# Fitting a minibinder to ribosomal protein S15

Our starting design is an 84-residue minibinder that lays helices 1 and 3 against a mostly helical face of bacterial 30S ribosomal protein S15. Nothing here is measured in a lab: every structure and outcome is a computed prediction.

Target: MDQNNFDTIIERSLEIRAKYHELEKQHHGSEWTLEEDTLAYLTDAGLVGRDIMSHQKRWLKTGSGDELKHKLGENIWWLIILADRTGIDIKDALDQFLTKTEKIFK

Starting design: SKWDEYIDDTADDLREFLKFLLEIVDKNDPDYKRAEEIIELLGTGDPDEKYEIMKKNARFMLKLIAKAFEALAKQLKEEKKLKQ

This is the structural model for those sequences.
């Protein structure tokens, strides 16, 4: 299976989240709610924003370039998780947006 | 443990983000002090305590994020006006 195709990335993302859900159930008897997942996503997205502003010297608090790379990967992962938990096919959502937008520029 | 690493890492990211939000939120806002208390608790508890703090305060933190983003947008607009 190609490690880089979108279907494989989605499958890997969901498997990782399922392992975290198992840990949550083992330790506290329940999985994180959609709201708690959303908080985690917004936290990671906000940290991308902070890191971008630090890189552009708008803020004096800095992270390394490796930190931004890591956070960008986490943002994609969270978007896949949130799509899955809300019943949205993320590939279809992205394809629909791109297709509609490309027509505007034709 | 895997649980400890997971929760400590999550709490650390959340603490970093809350600290960033408090650079934007008005220091006189009643939510400012509550956010400072949450930051402290997430830095001093064991993983199970941190987990409970995150769950109990999730909705508050979501509201704080929205408030801070609104304040940041206003701040950036005002900086642009002053440069004109």
């Amino acid at each position: 299976m190609d490690q880089n195709n979108f279907d494989t990335i989605i499958e890997r993302s969901l498997e990782i989240r399922a392992k975290y859900h198992e840990l949550e159930k083992q330790h506290h008897g329940s999985e994180w709610t959609l709201e708690e997942d959303t908080l985690a996503y917004l936290t990671d997205a906000g940290l991308v924003g902070r890191d971008i502003m630090s890189h552009q010297k708008r803020w004096l608090k800095t992270g390394s370039g490796d930190e931004l790379k890591h956070k960008l990967g986490e943002n994609i992962w969270w978007l896949i998780i949130l799509a899955d938990r809300t019943g949205i096919d993320i590939k279809d959502a992205l394809d629909q947006f791109l297709t509609k937008t490309e027509k505007i520029f034709k | 443990s895997k649980w400890d690493e997971y929760i400590d890492d999550t709490a650390d990211d959340l603490r970093e983000f809350l600290k960033f939000l408090l650079e934007i939120v008005d220091k006189n806002d009643p939510d400012y002090k509550r956010a400072e208390e949450i930051i402290e608790l997430l830095g001093t508890g064991d993983p199970d305590e941190k987990y409970e703090i995150m769950k109990k305060n999730a909705r508050f933190m979501l509201k704080l994020i929205a408030k801070a983003f609104e304040a940041l947008a206003k701040q950036l607009k005002e900086e642009k006006k002053l440069k004109q």

Binder helix 1 runs from W3, beside target H28, past F17 to F20, beside target R50. Helix 3 sets Y51 against target W32, and M61 and L62 against target L39. Swaps always name binder residues, and each round builds on the running best, initially this design.

## Helix 1 and its neighbours

Problem: F17 lies against target T43, G46 and L47. Is the F17S variant predicted to bind more strongly?

Solution: No, it is predicted to bind about as well, and is not kept. Serine only grazes target T43 and L47, but binder L14 settles onto target L39 and T43, perhaps compensating.

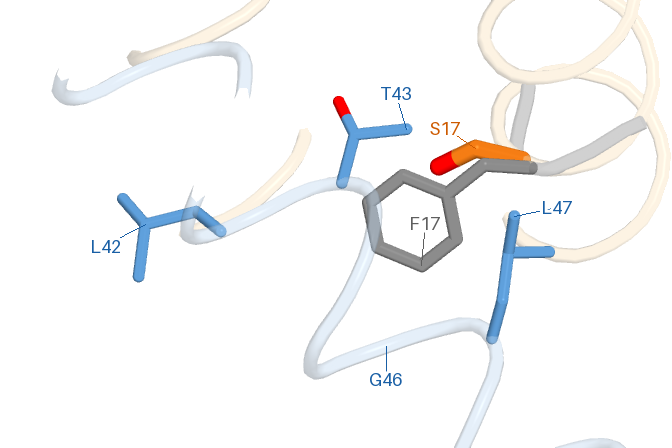
F17S, with the old side chain gray, the new one orange, and target L42, T43, G46 and L47 blue. In every panel, a dashed line is a polar contact in that particular model; the text goes by what most predictions agree on, which may be fewer bonds.

Problem: T10 touches target W32, and F20 covers target R50, M53 and W59. On helix 3, D48 hydrogen-bonds to target H28, and Y51 touches target H28 and W32. What happens with T10N/F20R/D48K/Y51P?

Solution: Predicted binding deteriorates, and we discard the swaps. No reliable pose emerges; proline may disrupt helix 3, and arginine may repel target R50.

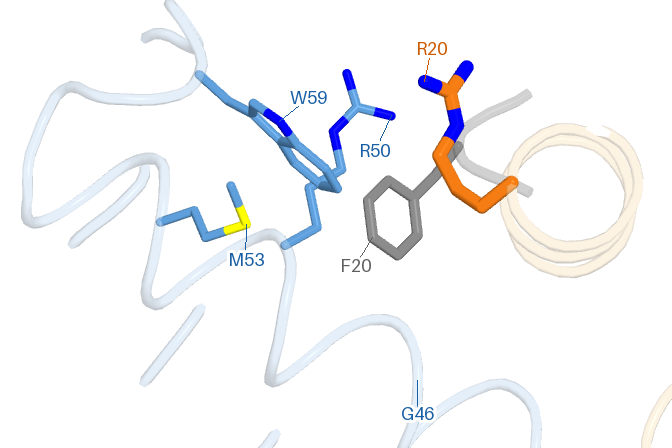
F20R beside target G46, R50, M53 and W59.

Problem: T10 and F17 sit as before, while E52 hydrogen-bonds to target H28 and L62 touches target L39. Should we expect T10E/F17L/E52A/L62M to improve the binder?

Solution: No, expect no meaningful change; the running best stands. Binder E10 and L17 preserve the old contacts, A52 lets go, and M62 spreads over target T38, L39 and L42. Gains and losses may cancel.

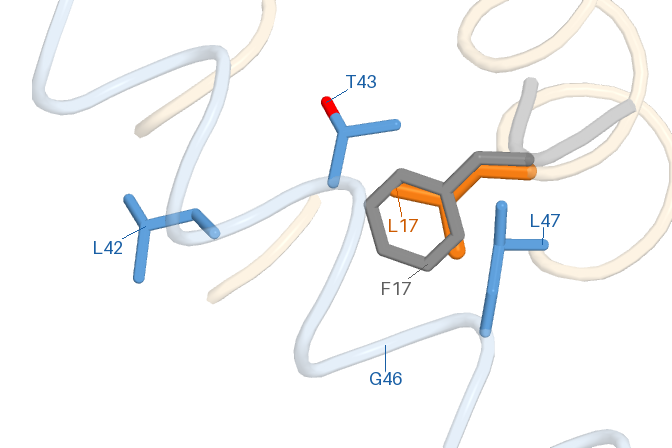
F17L beside target L42, T43, G46 and L47.

Problem: T10, F17 and F20 span the target from W32 to W59. How does predicted affinity change with T10V/F17N/F20K?

Solution: Predicted affinity falls, so nothing is kept. The binder cannot be placed confidently; plausibly, replacing both rings with polar side chains removes too much hydrophobic surface.

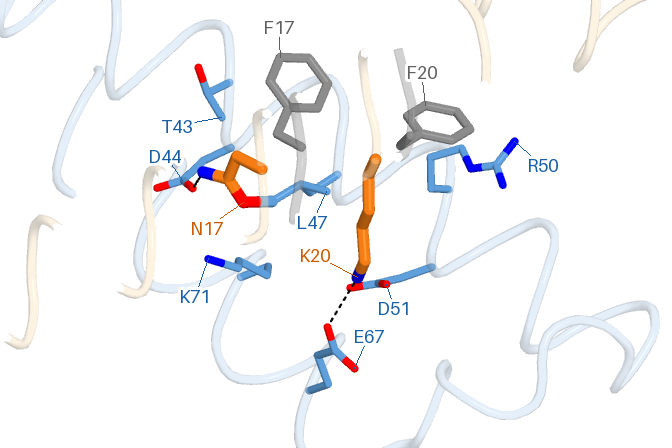
F17N/F20K with target T43, D44, L47, R50, D51, E67 and K71.

Problem: E16 forms a salt bridge with target R50 but lies near the like-charged target E67. Claim: E16Q beats the running best. Agree or disagree?

Solution: Disagree; it is predicted to be about equal, and E16 stays. Glutamine hydrogen-bonds to target R50, probably giving up attraction and repulsion together.

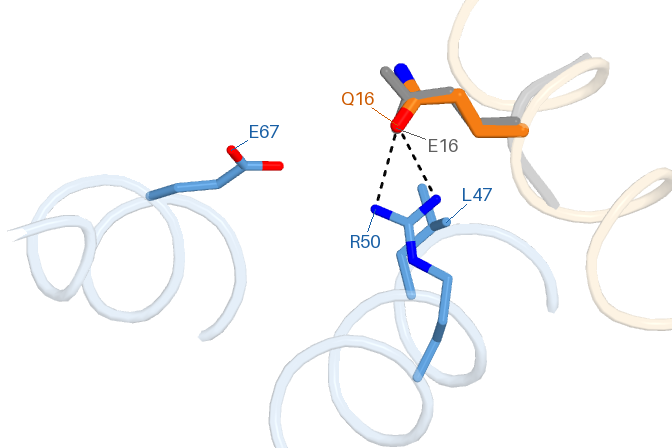
E16Q beside target L47, R50 and E67.

## Around target H28 and L39

Problem: W3 rests on target L23, E24, H27 and H28. Y6 touches target Y20 and W32 and hydrogen-bonds to target R17 and E24. F17 covers target T43, G46 and L47; helix 3's L64 has no steady partner. Is W3Y/Y6W/F17L/L64F predicted to bind more strongly?

Solution: Yes, it is predicted to be stronger and becomes the running best. Y3 keeps the packing and adds a hydrogen bond to target H28, while W6 lies against target Y20 and W32. L17 retains its partners, F64 has none, and binder Y51 gains a hydrogen bond to target E36. The new bonds may help, though no swap is isolated.

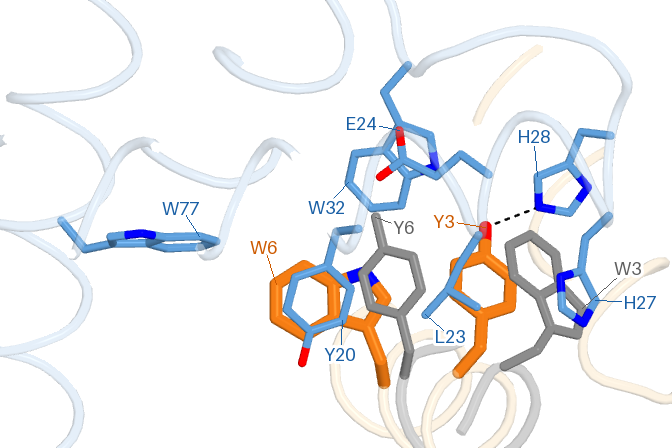
W3Y/Y6W with target Y20, L23, E24, H27, H28, W32 and W77.

Problem: Y3 and L17 sit as just described; along the same helix, T10 grazes target W32 and I24 touches target W59. What happens with Y3H/T10Y/L17H/I24W?

Solution: Predicted binding weakens, and the swaps are dropped. Without a trustworthy pose, contacts cannot tell us why.

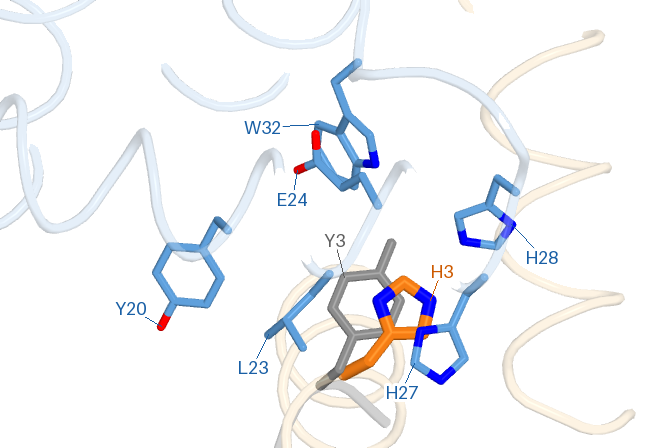
Y3H among target Y20, L23, E24, H27, H28 and W32.

Problem: On helix 3, A58 scarcely reaches target E36 and L39, and M61 touches target L39. Should we expect improvement from A58V/M61L?

Solution: Yes, improvement is expected, and both carry forward. V58 fits against target E35, E36 and L39, while L61 keeps target L39. Valine plausibly fills space that alanine leaves empty, though either swap could contribute.

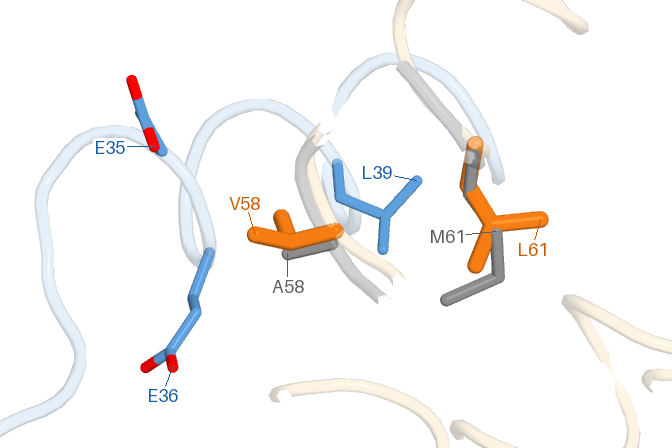
A58V/M61L beside target E35, E36 and L39.

Problem: Y3, still packed in place, now hydrogen-bonds to target H28 and W32; L62 touches target T38 and L39. Describe the change in predicted affinity from Y3T/L62S.

Solution: Predicted affinity falls sharply; neither is kept. T3 holds only target H27, and S62 merely brushes target L39 and L42. Both small, polar replacements probably leave gaps.

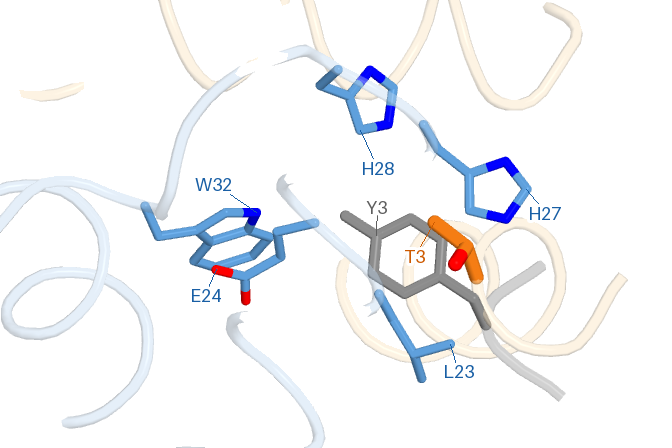
Y3T among target L23, E24, H27, H28 and W32.

Problem: K19 on helix 1 and G45 in a loop lack steady target contacts; M54 on helix 3 grazes target L39. Claim: K19E/G45L/M54I beats the running best. Agree or disagree?

Solution: Agree, it is predicted to bind better and takes over. The swapped positions make no new contacts. Binder W6 gains a hydrogen bond to target E24 and T10 meets target W32, but the cause remains unclear.

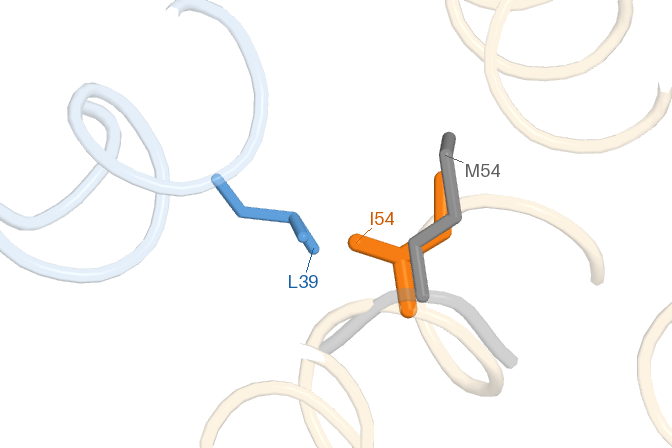
M54I beside target L39.

## From target Y20 to R50

Problem: Y3 hydrogen-bonds to target H28, and F20 covers target R50, M53 and W59. What happens when the binder carries Y3F/F20Y?

Solution: Predicted binding deteriorates greatly, and we keep neither. F3 preserves the packing but lacks the hydroxyl for that bond, while binder Y20 retains only target R50. Either loss could matter.

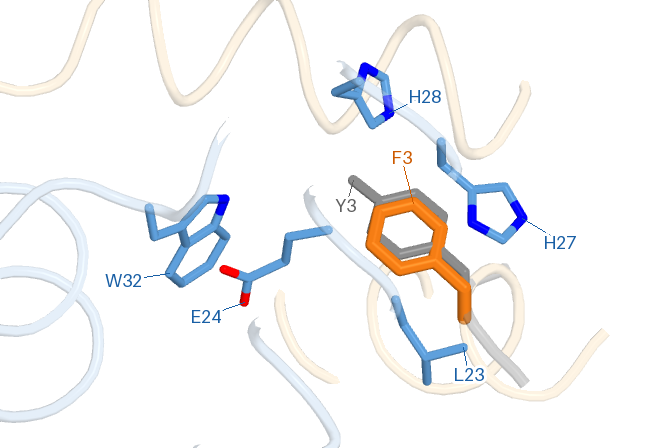
Y3F among target L23, E24, H27, H28 and W32.

Problem: F20 has those same partners; Y51 touches target H28 and W32 and hydrogen-bonds to target E36. Should we expect F20W/Y51R to help?

Solution: No, expect a decline; the running best stands. W20 loses target W59. R51 keeps target H28 and W32 and forms a salt bridge with target E36, apparently too little to offset the changed aromatic packing.

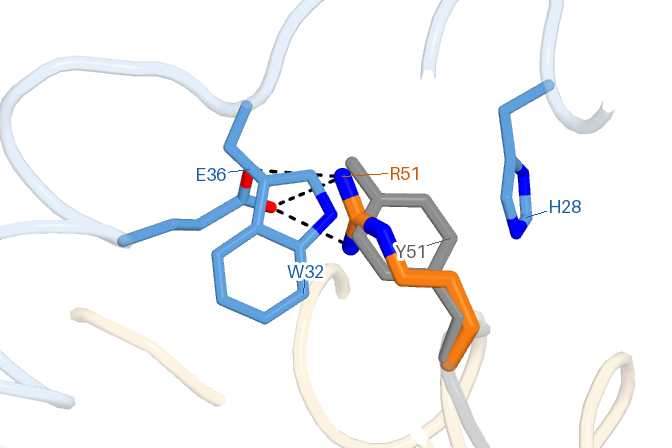
Y51R beside target H28, W32 and E36.

Problem: K2, at the start of helix 1, just brushes target L23. How does predicted affinity change with K2Y?

Solution: Predicted affinity rises, giving a new running best. Y2 lies against target Y20 and L23 and hydrogen-bonds to that Y20, while binder Y3 regains its bond to target W32. This lone swap earns the credit, probably because its ring extends the packed surface.

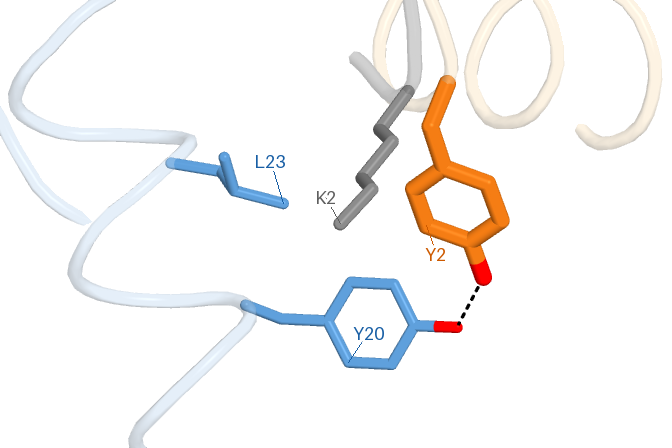
K2Y beside target Y20 and L23.

## Polar and hydrophobic contacts along both helices

Problem: Y3 bonds to target H28 and W32, L14 touches target L39, V58 meets target E35, E36 and L39, and helix 3's L76 has no steady partner. Describe the change in predicted affinity from Y3F/L14Q/V58R/L76M.

Solution: Predicted affinity falls steeply, and all are dropped. F3 loses the hydrogen bonds. Q14 bonds to target T43 and R58 pairs with target E35, but both leave target L39; M76 stays clear. The new polar contacts seemingly cannot repay those losses.

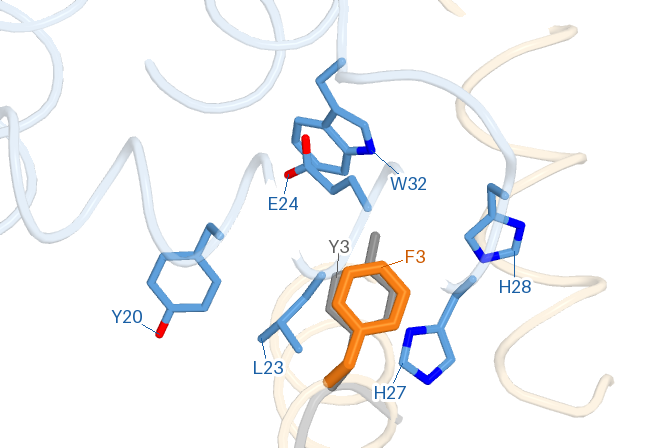
Y3F among target Y20, L23, E24, H27, H28 and W32.

Problem: E16 and R59 form salt bridges with target R50 and E35 respectively, and helix 3's F69 covers target G46. Claim: E16H/R59E/F69H beats the running best. Agree or disagree?

Solution: Disagree; it is predicted to bind worse and is set aside. H16 only skims target L47 and R50, while binder E59 and H69 disengage. Since E16Q is tolerated, the helix 3 losses may matter more.

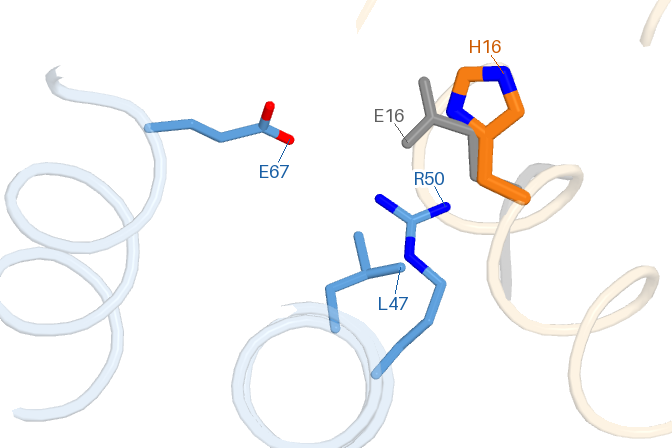
E16H beside target L47, R50 and E67.

Problem: Y3 bonds to target H28 and W32, and L17 covers target T43, G46 and L47. Is Y3F/L17F predicted to bind more strongly?

Solution: No, it is predicted to be far weaker and is discarded. Both positions keep their packing partners, but F3 makes no hydrogen bonds. Since phenylalanine and leucine at 17 fare similarly in round 3, suspicion falls on the missing hydroxyl.

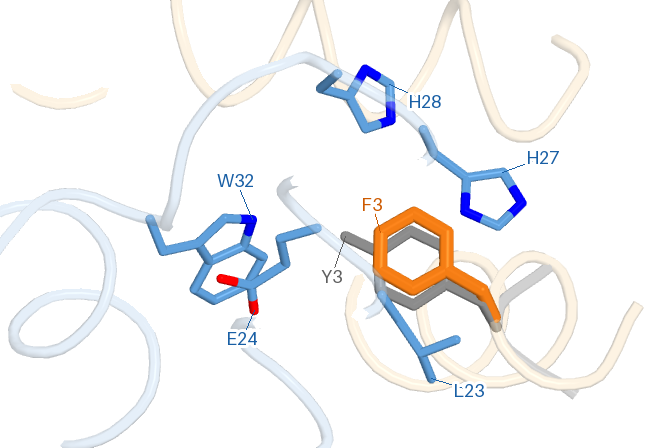
Y3F beside target L23, E24, H27, H28 and W32.

Problem: D13 touches target L47 and pairs with target K71, near the target's acidic D44 and E74. K55 grazes target S30 and E36. What happens with D13Y/K55L?

Solution: Predicted binding deteriorates, so neither stays. Y13 rests on target L47 and K71, and L55 on target E36. The lost salt bridge may outweigh any relief from repulsion.

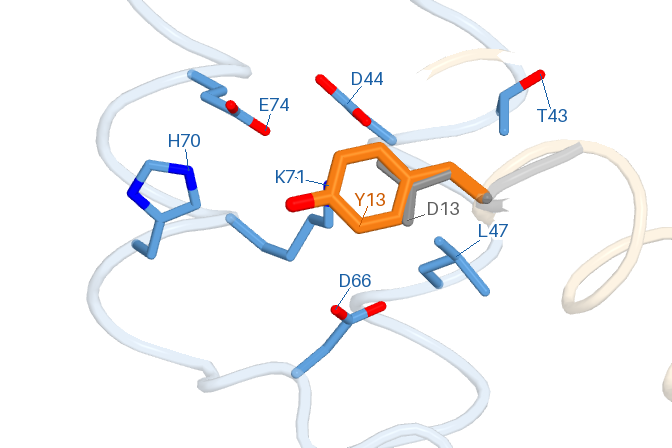
D13Y with target T43, D44, L47, D66, H70, K71 and E74.

Problem: W6 nestles among target Y20, W32 and W77, and L17 covers target T43, G46 and L47. Should we expect improvement from W6R/L17N?

Solution: No, expect a decline; the running best stands. R6 keeps only target Y20 and approaches the positive target R17, while N17 loses target G46. Because serine is tolerated at binder position 17, lost aromatic packing and repulsion at 6 seem likelier causes.

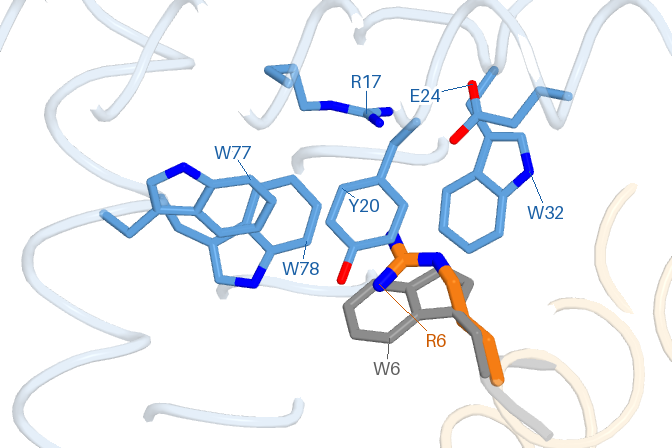
W6R among target R17, Y20, E24, W32, W77 and W78.

## The whole interface

The overall best carries K2Y/W3Y/Y6W/F17L/K19E/G45L/M54I/A58V/M61L/L64F. It is predicted to bind far better than the start, with moderate confidence in its modelled interface.

Final design: SYYDEWIDDTADDLRELLEFLLEIVDKNDPDYKRAEEIIELLGTLDPDEKYEIIKKNVRFLLKFIAKAFEALAKQLKEEKKLKQ

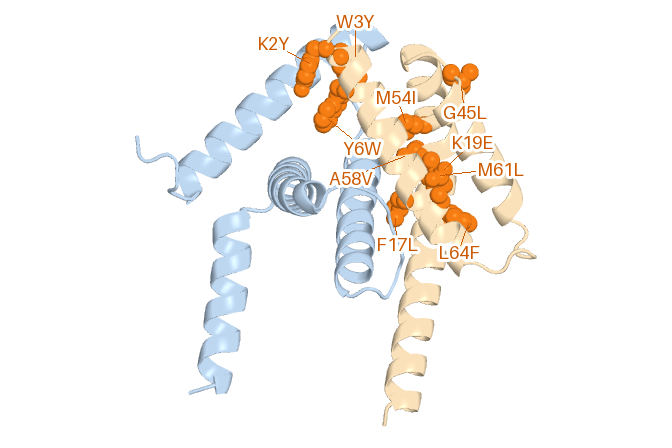
The final complex, with the target pale blue, the binder pale orange, and side chains that differ from the start as orange spheres.

So what does this target want? The predictions favor aromatics early in helix 1: tyrosine at 2 against target Y20 and L23, tyrosine at 3 bonding to target H28 and W32, and tryptophan at 6 among the target's rings. Every variant containing Y3F fares far worse, although that swap is never tested alone.

They also favor hydrophobic side chains at binder positions 14, 58, 61 and 62 around target L39, and keeping the binder's F20, Y51 and F69 rings and its D13 and R59 salt bridges. That evidence comes from combined swaps. Single swaps show some latitude at 16 and 17, which tolerate glutamine and serine respectively.

The predictions argue against removing the hydroxyl at 3, putting polar side chains around target L39, bringing like charges toward target R17, E35 or R50, and placing proline in helix 3.